The target is damage inducible protein CinA from Halobacteria, possibly a single domain of it: MNDDIDRTLPMDVADALRETEETLSVAESCTGGLIGAAITAVPGASDYFESGLTTYAYDAKRRHLGVGREPLDEHGAVSEPVAREMARGVRDVTNVTWGVSTTGVAGPTGGGEETPVGTVFIGVAYAGPWGSESSYATVSRYEFSGDRADVRAKTVDRALADLLAEVKGQHPEAVDAETDIDLETNADTDTDTDTDTDTAE

The starting antibody Fv, numbered sequentially along each chain, with H: marking heavy-chain residues, L: light-chain residues and no prefix the target's, is: VH: QVQLVQSGAEVQKPGASVKVSCKASGYTFTDLVINWVRQATGQGLEWMGWMNMGSDKTGYAQKFQGRVTLTRNTSISTAYMELTSLRSEDTAVYYCATIKYIKRLNTVYLEYWGQGTLVTVSS VL: DIQLTQSPSSLSASVGDSVTITCRASQGIYNNLAWYQQRPGKVPEVLIYAASTLQSGVPSRFSGSGSGTDFTLTISSLQPEDVATYYCQKNGIDTITFGQGTRLEIK

Computed backbone of the complex, before any changes:
């Protein structure tokens, strides 16, 4: 790597998670494994990256991530409740600090009235220090422009940026290097974020 | 080394309450997360809940929700467990214990244990 | 809710024997499992955490293995002081769950 370092999200995520000594798994639907690919392109990703689960089908989300039948039946796979359960599921099944999920309509078909093509939900789940009641899952909704490849690529970048923002929120000093990237994610994007605090099981 | 010293044995009647104390030393008290575990004679370990001595936050096992209350007094480095509406099946040894939290492994176990407090509930 | 089921409930073996105790989780817990020893009249003490990591000061005749749902504690060359009840344990988000215990006696 040359001295004139181009800042990239996967490298920023690597730096943050190494400094905080935290771990990561991802649950991908519409991105099909692209987030895992972006993460593992950074040498030494095994220091913090446990696994990526591509759960494209309804039953795969239930079987591998423990996503409930009711949220899937009531809200569909492209929804806030399902994205939240995917993020919590991958965090808990793989026993990591951070779970990230993506589910959306990459197109060119599959859009509906409430979920037009380009609609993506991104979940981030955190397992805080044991006994702190600081564990949670947050979900943001985006509408990305472009063709299928554009929507998927924008989702990867946004998911990594959302993760990094949550890591910064929990560990401000660990990410005091520049962590924000000026992303082309604001084209027709209306971000709605909803956060649920985990309760003791 | 953390040391946990618990209050002495108690005998109570059904319907009463009991409050067991657990005095900690050898560590910064407000850095501890103290758990409570009970064990009926000849039976297994049963987790009751935890209290974070710094933040004052608590969590309870579902079985004990509504009957157990965990409190603390930081000035004397002492945690308390109060169990109400006692029944004969609450007869057990009650332990306090500190956690070991291994962040990188997302792993918790109970590292240092108090000596236990026998609570007997008899009619 | 994840349940831990130990087997057997009790066993008896001779000094020098090798014994195994199993713990099965109702769903995957990766390597999030600890083993405790409770000698008669004593408080529980951790032997193993993260499925296979031996706690400092624990004799090397104790070993742990497994991942996912099936875990094993092995005691090789059993000693008289190993008379105890053994518990497995996992943690969740701000929760702890114990197995029901396995009582080991020496003939």
């Amino acid at each position: 790597m040359n001295d004139d370092i181009d800042r990239t999200l996967p490298m920023d995520v690597a730096d943050a998670l190494r400094e905080t000594e935290e771990t990561l798994s991802v649950a991908e639907s519409c991105t099909g494994g692209l987030i895992g690919a972006a993460i593992t392109a950074v040498p030494g990703a095994s220091d913090y990256f446990e696994s990526g689960l591509t759960t494209y089908a309804y039953d795969a989300k239930r079987r591998h991530l423990g996503v409930g039948r009711e949220p899937l039946d009531e809200h569909g796979a492209v929804s806030e409740p399902v994205a939240r359960e995917m993020a919590r599921g991958v965090r808990d099944v793989t026993n990591v600090t951070w779970g990230v999920s993506t589910t959306g309509v990459a197109g060119p078909t599959g859009g509906g009235e409430e979920t037009p093509v380009g609609t993506v939900f991104i979940g981030v789940a955190y397992a805080g220090p044991w006994g702190s009641e600081s564990s949670y899952a947050t979900v943001s909704r985006y509408e990305f422009s472009g063709d299928r490849a554009d929507v998927r690529a924008k989702t990867v970048d946004r998911a990594l940026a959302d993760l990094l923002a949550e890591v910064k929120g929990q560990h401000p000093e660990a990410v005091d290097a520049e962590t924000d990237i000026d992303l082309e994610t604001n084209a027709d994007t209306d971000t709605d974020t909803d956060t649920d605090t985990d309760t003791a099981e | 080394q953390v040391q946990l010293v618990q209050s002495g044995a108690e005998v109570q009647k059904p319907g009463a309450s009991v409050k067991v104390s657990c005095k900690a030393s050898g560590y910064t008290f407000t850095d501890l997360v103290i758990n409570w575990v009970r064990q009926a004679t000849g039976q297994g370990l049963e987790w009751m809940g935890w209290m974070n001595m710094g933040s004052d936050k608590t969590g309870y096992a579902q079985k004990f929700q509504g009957r157990v209350t965990l409190t603390r007094n930081t000035s004397i480095s002492t945690a308390y467990m109060e169990l109400t509406s006692l029944r004969s099946e609450d007869t057990a040894v009650y332990y306090c214990a500190t956690i070991k939290y291994i962040k990188r492994l997302n792993t918790v176990y109970l590292e240092y244990w108090g000596q236990g407090t026998l609570v007997t509930v008899s009619s | 809710d994840i349940q831990l089921t130990q087997s057997p409930s009790s066993l008896s073996a001779s000094v020098g024997d090798s014994v195994t105790i199993t713990c099965r989780a109702s769903q995957g817990i990766y390597n999030n499992l600890a083993w405790y020893q409770q000698r008669p009249g004593k408080v529980p003490e951790v032997l193993i955490y993260a499925a296979s990591t031996l706690q400092s000061g624990v004799p090397s005749r104790f070993s742990g293995s497994g991942s996912g749902t099936d875990f094993t504690l092995t005691i090789s060359s059993l000693q008289p002081e190993d008379v105890a009840t053994y518990y497995c344990q996992k943690n969740g988000i701000d929760t702890i769950t114990f197995g029901q215990g396995t009582r080991l006696e020496i003939k």

The structures and binding effects described here are a prediction model's presumably sensible estimates, and none has been measured.

The first round changes H:Asn52 to Gln and L:Gly92 to Thr, and predicted affinity falls sharply. In the starting design both residues hold the same target loop: H:Asn52, in CDR-H2, hydrogen-bonds to the Gly131 backbone, and the backbone of L:Gly92, in CDR-L3, bonds to Trp130. The variant has no reliable pose. Both edits add bulk and could crowd the loop, but their effects cannot be separated. The starting design remains the incumbent.

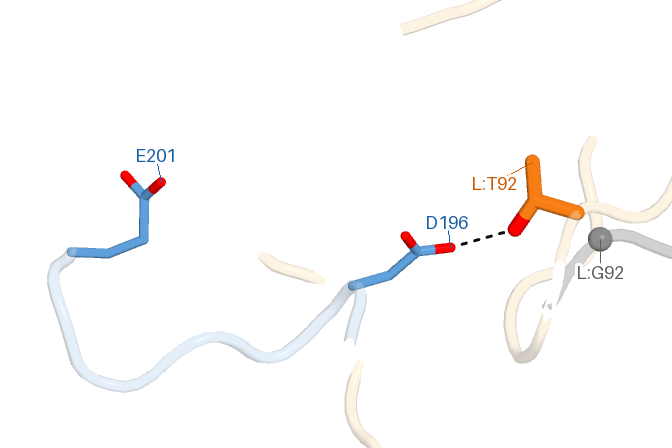
L:Gly92 to Thr with target Asp196 and Glu201, showing the old side chain in gray, the new one in orange and target residues in blue. Throughout, dashed lines are the polar contacts of just the one model drawn; some don't hold up in repeat predictions, and the text doesn't count them.

Changing H:Asn35 to Val and H:Lys103 to Glu is predicted to be damaging. In CDR-H1, the valine still rests against Trp130, as the asparagine does. The clearer difference is in CDR-H3, where H:Lys103 bonds to the Thr20 backbone and lies against Glu22. Glutamate gives up those contacts and puts a negative charge beside Glu22. Repulsion is a plausible cause, though the valine may contribute.

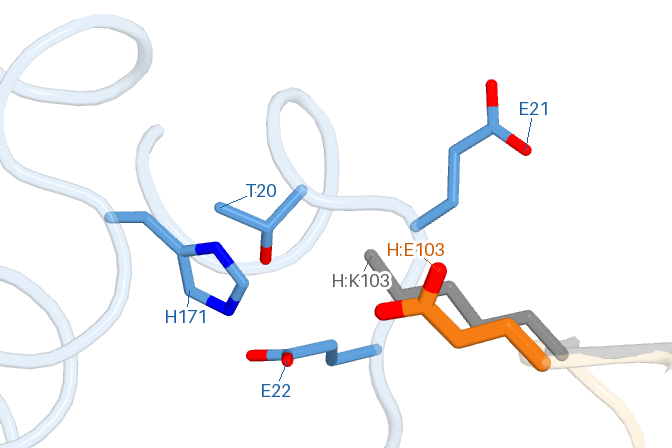
H:Lys103 to Glu, with target Thr20, Glu21, Glu22 and His171.

H:Asn52 to Ala, made alone, is predicted to be tolerated, ranking about level with the incumbent. Alanine cannot make the hydrogen bond to the Gly131 backbone and only grazes that residue. The bond therefore seems to add little, perhaps because water serves those polar groups nearly as well. With nothing gained, the asparagine stays.

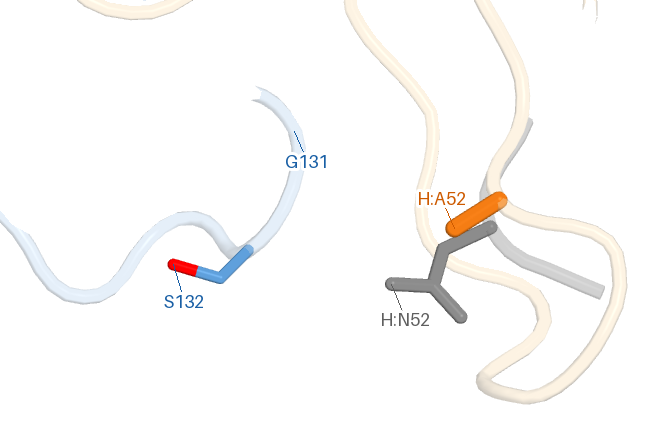
H:Asn52 to Ala, with target Gly131 and Ser132.

With H:Asn35 to Tyr and H:Asn52 to Gly, the design is far less likely to bind, by the model. No dependable complex emerges to compare with the old contacts to Trp130 and Gly131. Since alanine is tolerated at H:52, suspicion leans toward a tyrosine too large for the space beside Trp130, although glycine could also loosen CDR-H2.

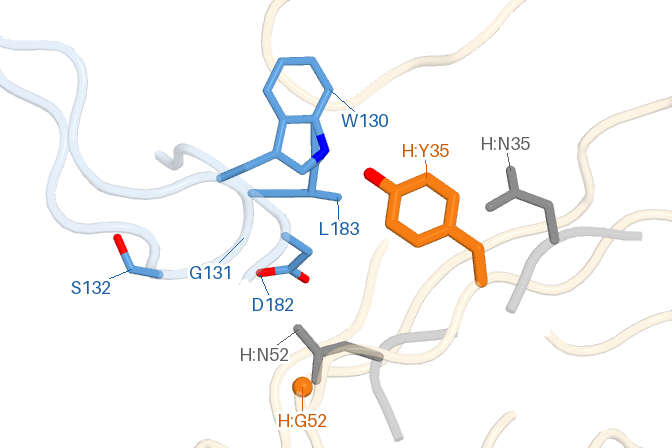
H:Asn35 to Tyr and H:Asn52 to Gly, with target Trp130, Gly131, Ser132, Asp182 and Leu183.

Next, H:Ile99 to Leu ranks lower. Either side chain touches Trp130 from CDR-H3, but with leucine, H:Asn35 loses its contact with that tryptophan and L:Thr95 loses its backbone hydrogen bond to it. The two isomers differ in where they branch, which suggests that the pocket around Trp130 depends on shape as well as hydrophobicity.

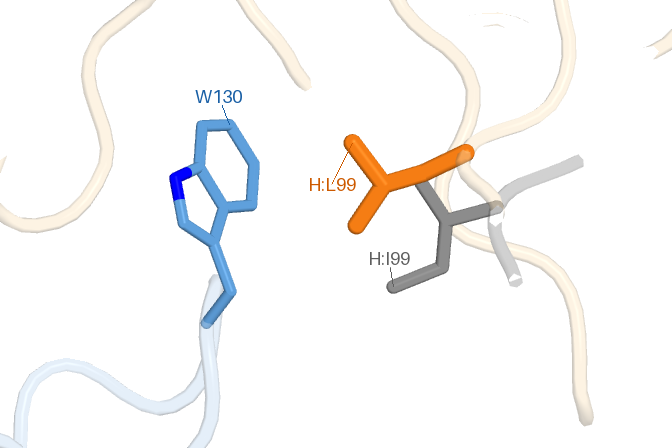
H:Ile99 to Leu, with target Trp130.

The sixth round pairs H:Tyr101 to Glu with L:Tyr30 to Trp, and predicted affinity rises. In CDR-H3, the glutamate keeps the tyrosine's packing against Pro129 and Trp130 and adds a hydrogen bond to the Trp130 backbone. In CDR-L1, the tryptophan keeps the bond and packing with Glu50, and trades contact with Asn95 for Ser51 on a strand and Val93 and Thr94 on a helix.

Elsewhere, H:Arg104 gains a bond to the Asp47 backbone and L:Asn31 gains one to Asn95, while L:Thr95 loses its bond to Trp130. Broader ring coverage and the glutamate's new polar anchor are both credible explanations. The two edits go forward together in the new incumbent.

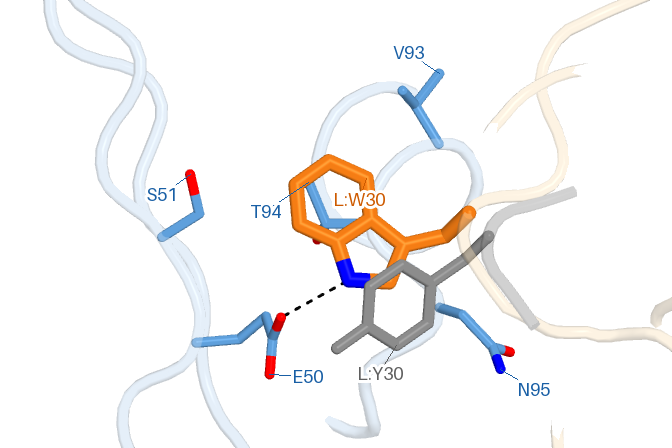
L:Tyr30 to Trp, with target Glu50, Ser51, Val93, Thr94 and Asn95.

L:Thr95 to Tyr leaves the ranking essentially unchanged. This CDR-L3 position now only brushes Trp130, and the tyrosine does no more. A large ring apparently offers little where it finds no surface to cover, and the incumbent keeps its threonine.

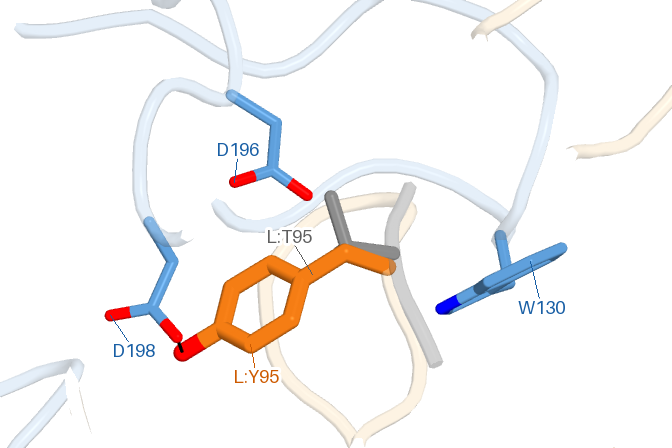
L:Thr95 to Tyr, with target Trp130, Asp196 and Asp198.

H:Ile99 to Gln together with L:Asn32 to Ser is expected to give a much weaker binder. The incumbent sets H:Ile99 against Trp130 and L:Asn32, in CDR-L1, against Asn95, whereas the variant cannot be placed with confidence. A polar amide may be a poor substitute where even leucine is unfavorable, but the shorter serine could also weaken the hold on Asn95.

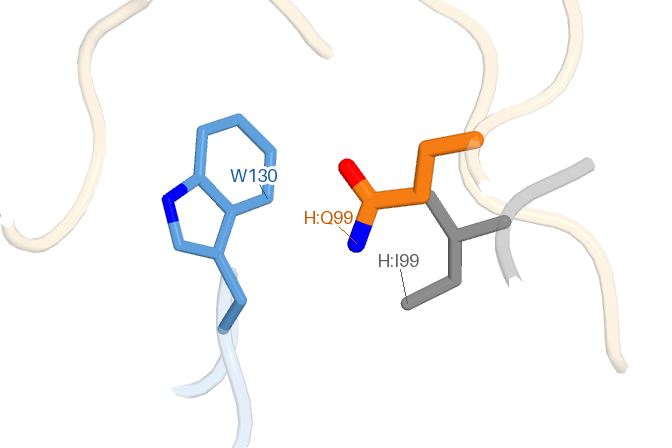
H:Ile99 to Gln, with target Trp130.

When H:Arg104 to Tyr is combined with L:Asp94 to Gly, predicted affinity falls steeply. The CDR-H3 arginine's hydrogen bond to the Asp47 backbone gives way to a glancing contact between tyrosine and Thr23. In CDR-L3, the aspartate's bond to the Gly131 backbone disappears, and glycine hardly reaches Trp130. Polar anchors go from two separate parts of the site with little in return, and either loss could account for the drop.

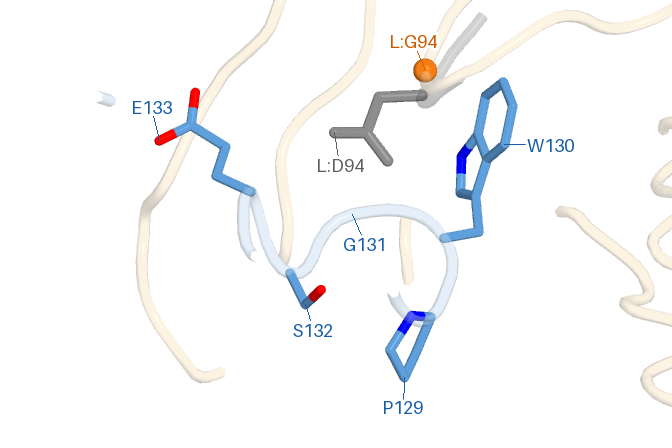
L:Asp94 to Gly, with target Pro129, Trp130, Gly131, Ser132 and Glu133.

The tenth round, H:Asn35 to Asp with L:Ile29 to Asp, is predicted to be severely damaging. Beforehand, H:Asn35 lies against Trp130, and L:Ile29, in CDR-L1, is just within reach of Val93 and Asn95. Afterward there is no trustworthy pose to inspect. Burying a carboxylate beside Trp130 would be costly, and replacing a hydrophobic residue with a charged one could unsettle CDR-L1, but both remain inferences.

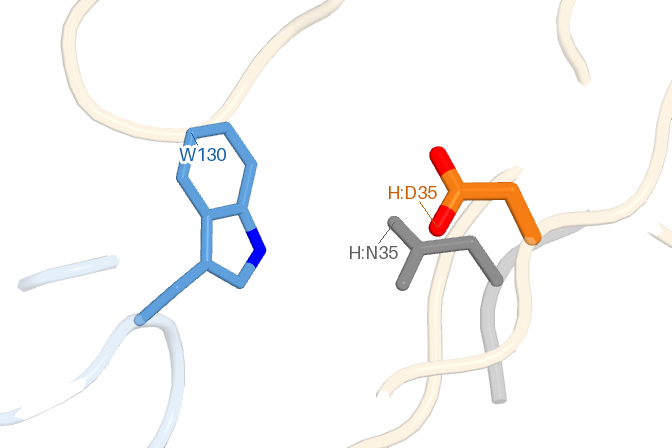
H:Asn35 to Asp, with target Trp130.

A design carrying H:Asn52 to Glu and H:Asn106 to Ser ranks far lower. The model finds no convincing arrangement for it. In the incumbent, H:Asn52 bonds to the Gly131 backbone, while H:Asn106, in CDR-H3, packs against Asn95 and Val96 and bonds to both. Serine may be too short to do that work. Alanine's tolerance at H:52 does not clear glutamate, which brings extra length and a negative charge toward a loop that carries Glu133.

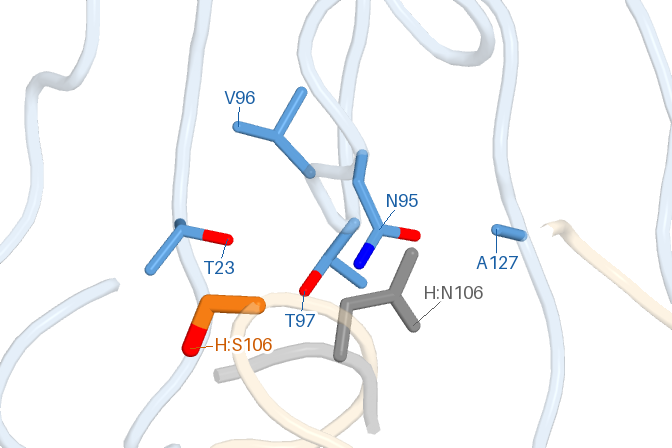
H:Asn106 to Ser, with target Thr23, Asn95, Val96, Thr97 and Ala127.

H:Val108 to Arg makes binding less likely, by the model. The arginine keeps this CDR-H3 position's contact with Trp130 and adds a hydrogen bond to the Gly128 backbone. Around it, the pocket rearranges: L:Asn91 and L:Asp94 come against Trp130, while H:Asn35 loses touch and L:Gly92 loses its backbone bond. The new contacts seem not to repay the disturbance, or the cost of putting a long, charged side chain in a compact hydrophobic spot.

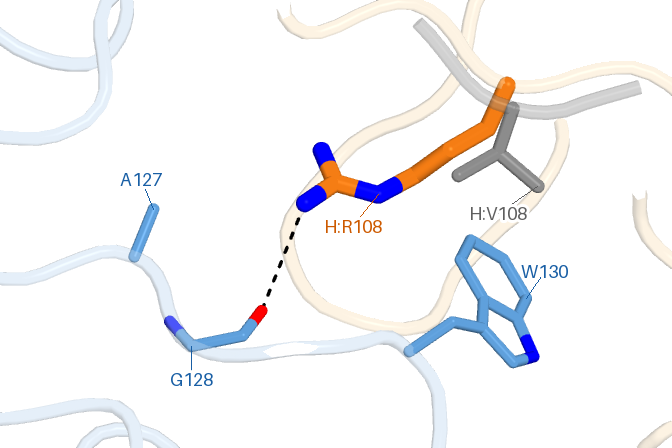
H:Val108 to Arg, with target Ala127, Gly128 and Trp130.

L:Ile29 to Phe is predicted to be advantageous. Where isoleucine only skims Val93 and Asn95, the larger ring settles against Val93. The gain comes even though H:Asn106 loses its hydrogen bonds to Asn95 and L:Trp30 loses its bond to Glu50. Better nonpolar packing, or a better-seated CDR-L1, may outweigh those polar contacts. This single edit joins the incumbent.

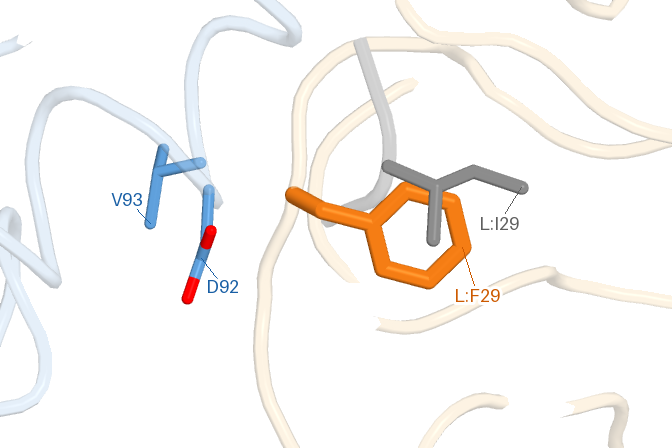
L:Ile29 to Phe, with target Asp92 and Val93.

With H:Leu105 to Ile and L:Asn31 to Ser, the design is expected to be a stronger binder. The CDR-H3 edit changes little locally, as both side chains make only marginal contact with Asn95. In CDR-L1, serine keeps a side-chain hydrogen bond to Asn95 and adds one from its backbone. The backbones of L:Trp30 and L:Asn32 now bond to Asn95 too, and H:Arg104 gains packing against Thr23.

A smaller side chain may let CDR-L1 wrap more closely around Asn95, though the isoleucine could also help by repositioning CDR-H3. Neither is tried alone, and both pass into the incumbent.

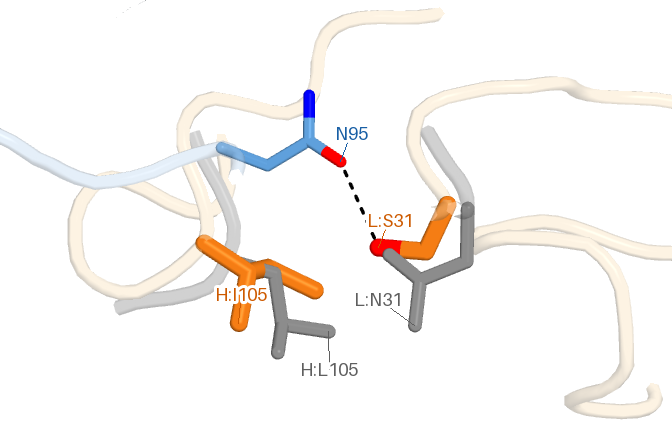
L:Asn31 to Ser and H:Leu105 to Ile, with target Asn95.

H:Gly59 to Pro alongside H:Glu101 to Asp brings a large fall in predicted affinity. H:Gly59, in CDR-H2, has no lasting contact with the target, whereas H:Glu101 packs against Pro129 and Trp130 and bonds to the latter's backbone. The variant's pose is too uncertain to interpret. Aspartate keeps the charge but may lack the reach, and proline could distort the antibody's backbone without touching the target at all.

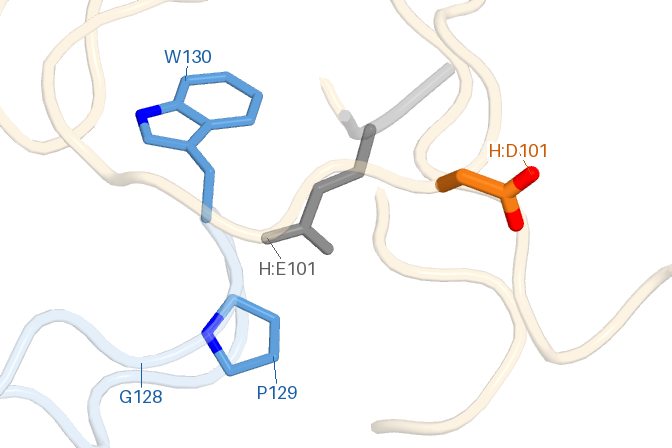
H:Glu101 to Asp, with target Gly128, Pro129 and Trp130.

The combination of H:Trp50 to Asn and L:Thr97 to Lys ranks below the incumbent. The CDR-H2 tryptophan spans Trp130, Gly131 and Glu133, but asparagine reaches only Trp130. Neither residue at L:97, in CDR-L3, makes steady contact. H:Asn52 also loses its bond to Gly131, H:Asn106 leaves Val96, L:Ile93 leaves Ala127, and L:Asp94 sits near the like charge of Glu133. Removing a broad supporting ring is the more direct explanation, although an indirect effect of the lysine remains possible.

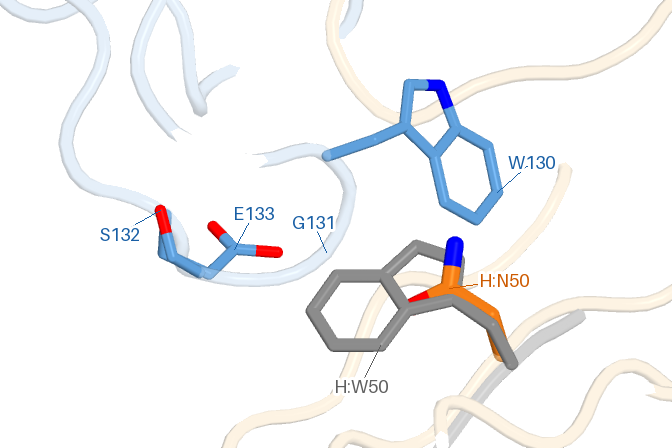
H:Trp50 to Asn, with target Trp130, Gly131, Ser132 and Glu133.

H:Trp50 to Leu with L:Ile93 to Arg is expected to yield a weaker binder. Leucine retains Trp130 and Gly131 but falls short of Glu133. In CDR-L3, isoleucine packs against Arg91, Ala127 and Ser135; arginine keeps the first two, reaches Asp194, and bonds to Ser135 and the Gly128 backbone. These additions do not rescue the pair. The smaller surface at H:50 may be responsible, as may a positive charge beside the target's Arg91.

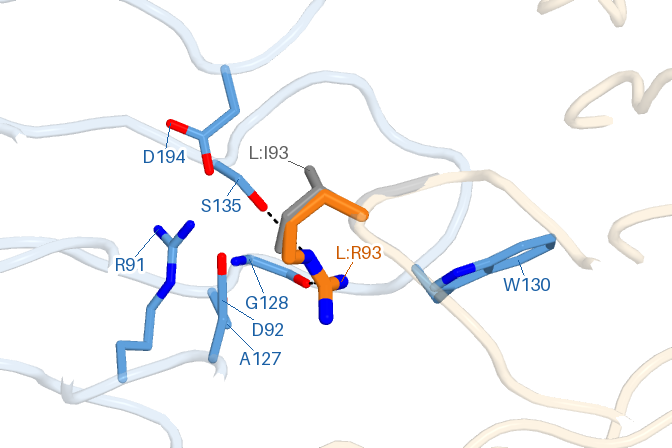
L:Ile93 to Arg, with target Arg91, Asp92, Ala127, Gly128, Trp130, Ser135 and Asp194.

The best design overall is the incumbent from round fourteen, carrying H:Tyr101 to Glu, H:Leu105 to Ile, L:Ile29 to Phe, L:Tyr30 to Trp and L:Asn31 to Ser. It ranks far above the start, and its interface is predicted with confidence.

Its sequence is: VH: QVQLVQSGAEVQKPGASVKVSCKASGYTFTDLVINWVRQATGQGLEWMGWMNMGSDKTGYAQKFQGRVTLTRNTSISTAYMELTSLRSEDTAVYYCATIKEIKRINTVYLEYWGQGTLVTVSS VL: DIQLTQSPSSLSASVGDSVTITCRASQGFWSNLAWYQQRPGKVPEVLIYAASTLQSGVPSRFSGSGSGTDFTLTISSLQPEDVATYYCQKNGIDTITFGQGTRLEIK

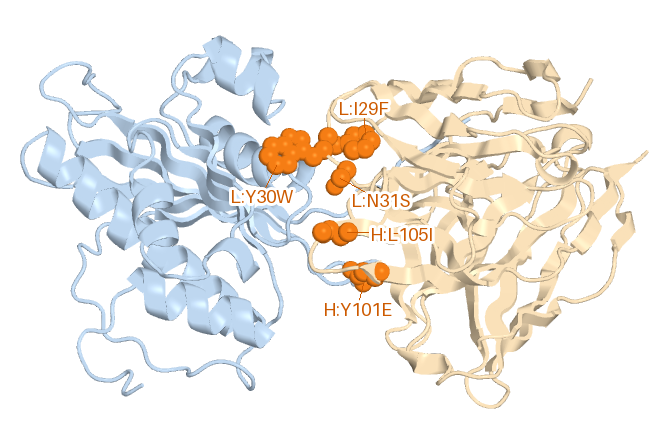
The whole final complex, with the target in pale blue, the binder in pale orange and side chains that differ from the start as orange spheres.

The predictions favor, first, a closely fitted pocket for the target's Trp130, lined by H:Val33, H:Asn35, H:Trp50, H:Ile99, H:Val108 and L:Ile96. This suggests keeping a broad aromatic at H:50, compact branched hydrophobics at H:99 and H:108, and a modest, neutral side chain at H:35. Around the pocket, H:Glu101, H:Lys57 and L:Asp94 bond to the target loop's backbone, L:Gly92 bonds to Trp130, and L:Ile93 covers Arg91 and Ala127. The bond from H:Asn52 appears dispensable, and L:95 accepts a ring without benefit.

They also favor a second hold around Val93 and Asn95, where the modelled improvements concentrate. That means aromatics at L:29 and L:30, and small polar residues at L:31 and L:32 with the CDR-L1 backbone bonding to Asn95. H:Asn106 and H:Arg104 extend the contact to Val96, Thr23 and Asp47. Only L:Phe29 is supported by an edit made alone, and its role may be partly structural, since it is not among the final design's main contacts.

The predictions argue against reshaping the Trp130 pocket or introducing charge into it and, less directly, against placing an acid near Glu22 or stripping the polar anchors. An added hydrogen bond is not enough to raise predicted affinity when the surrounding fit suffers.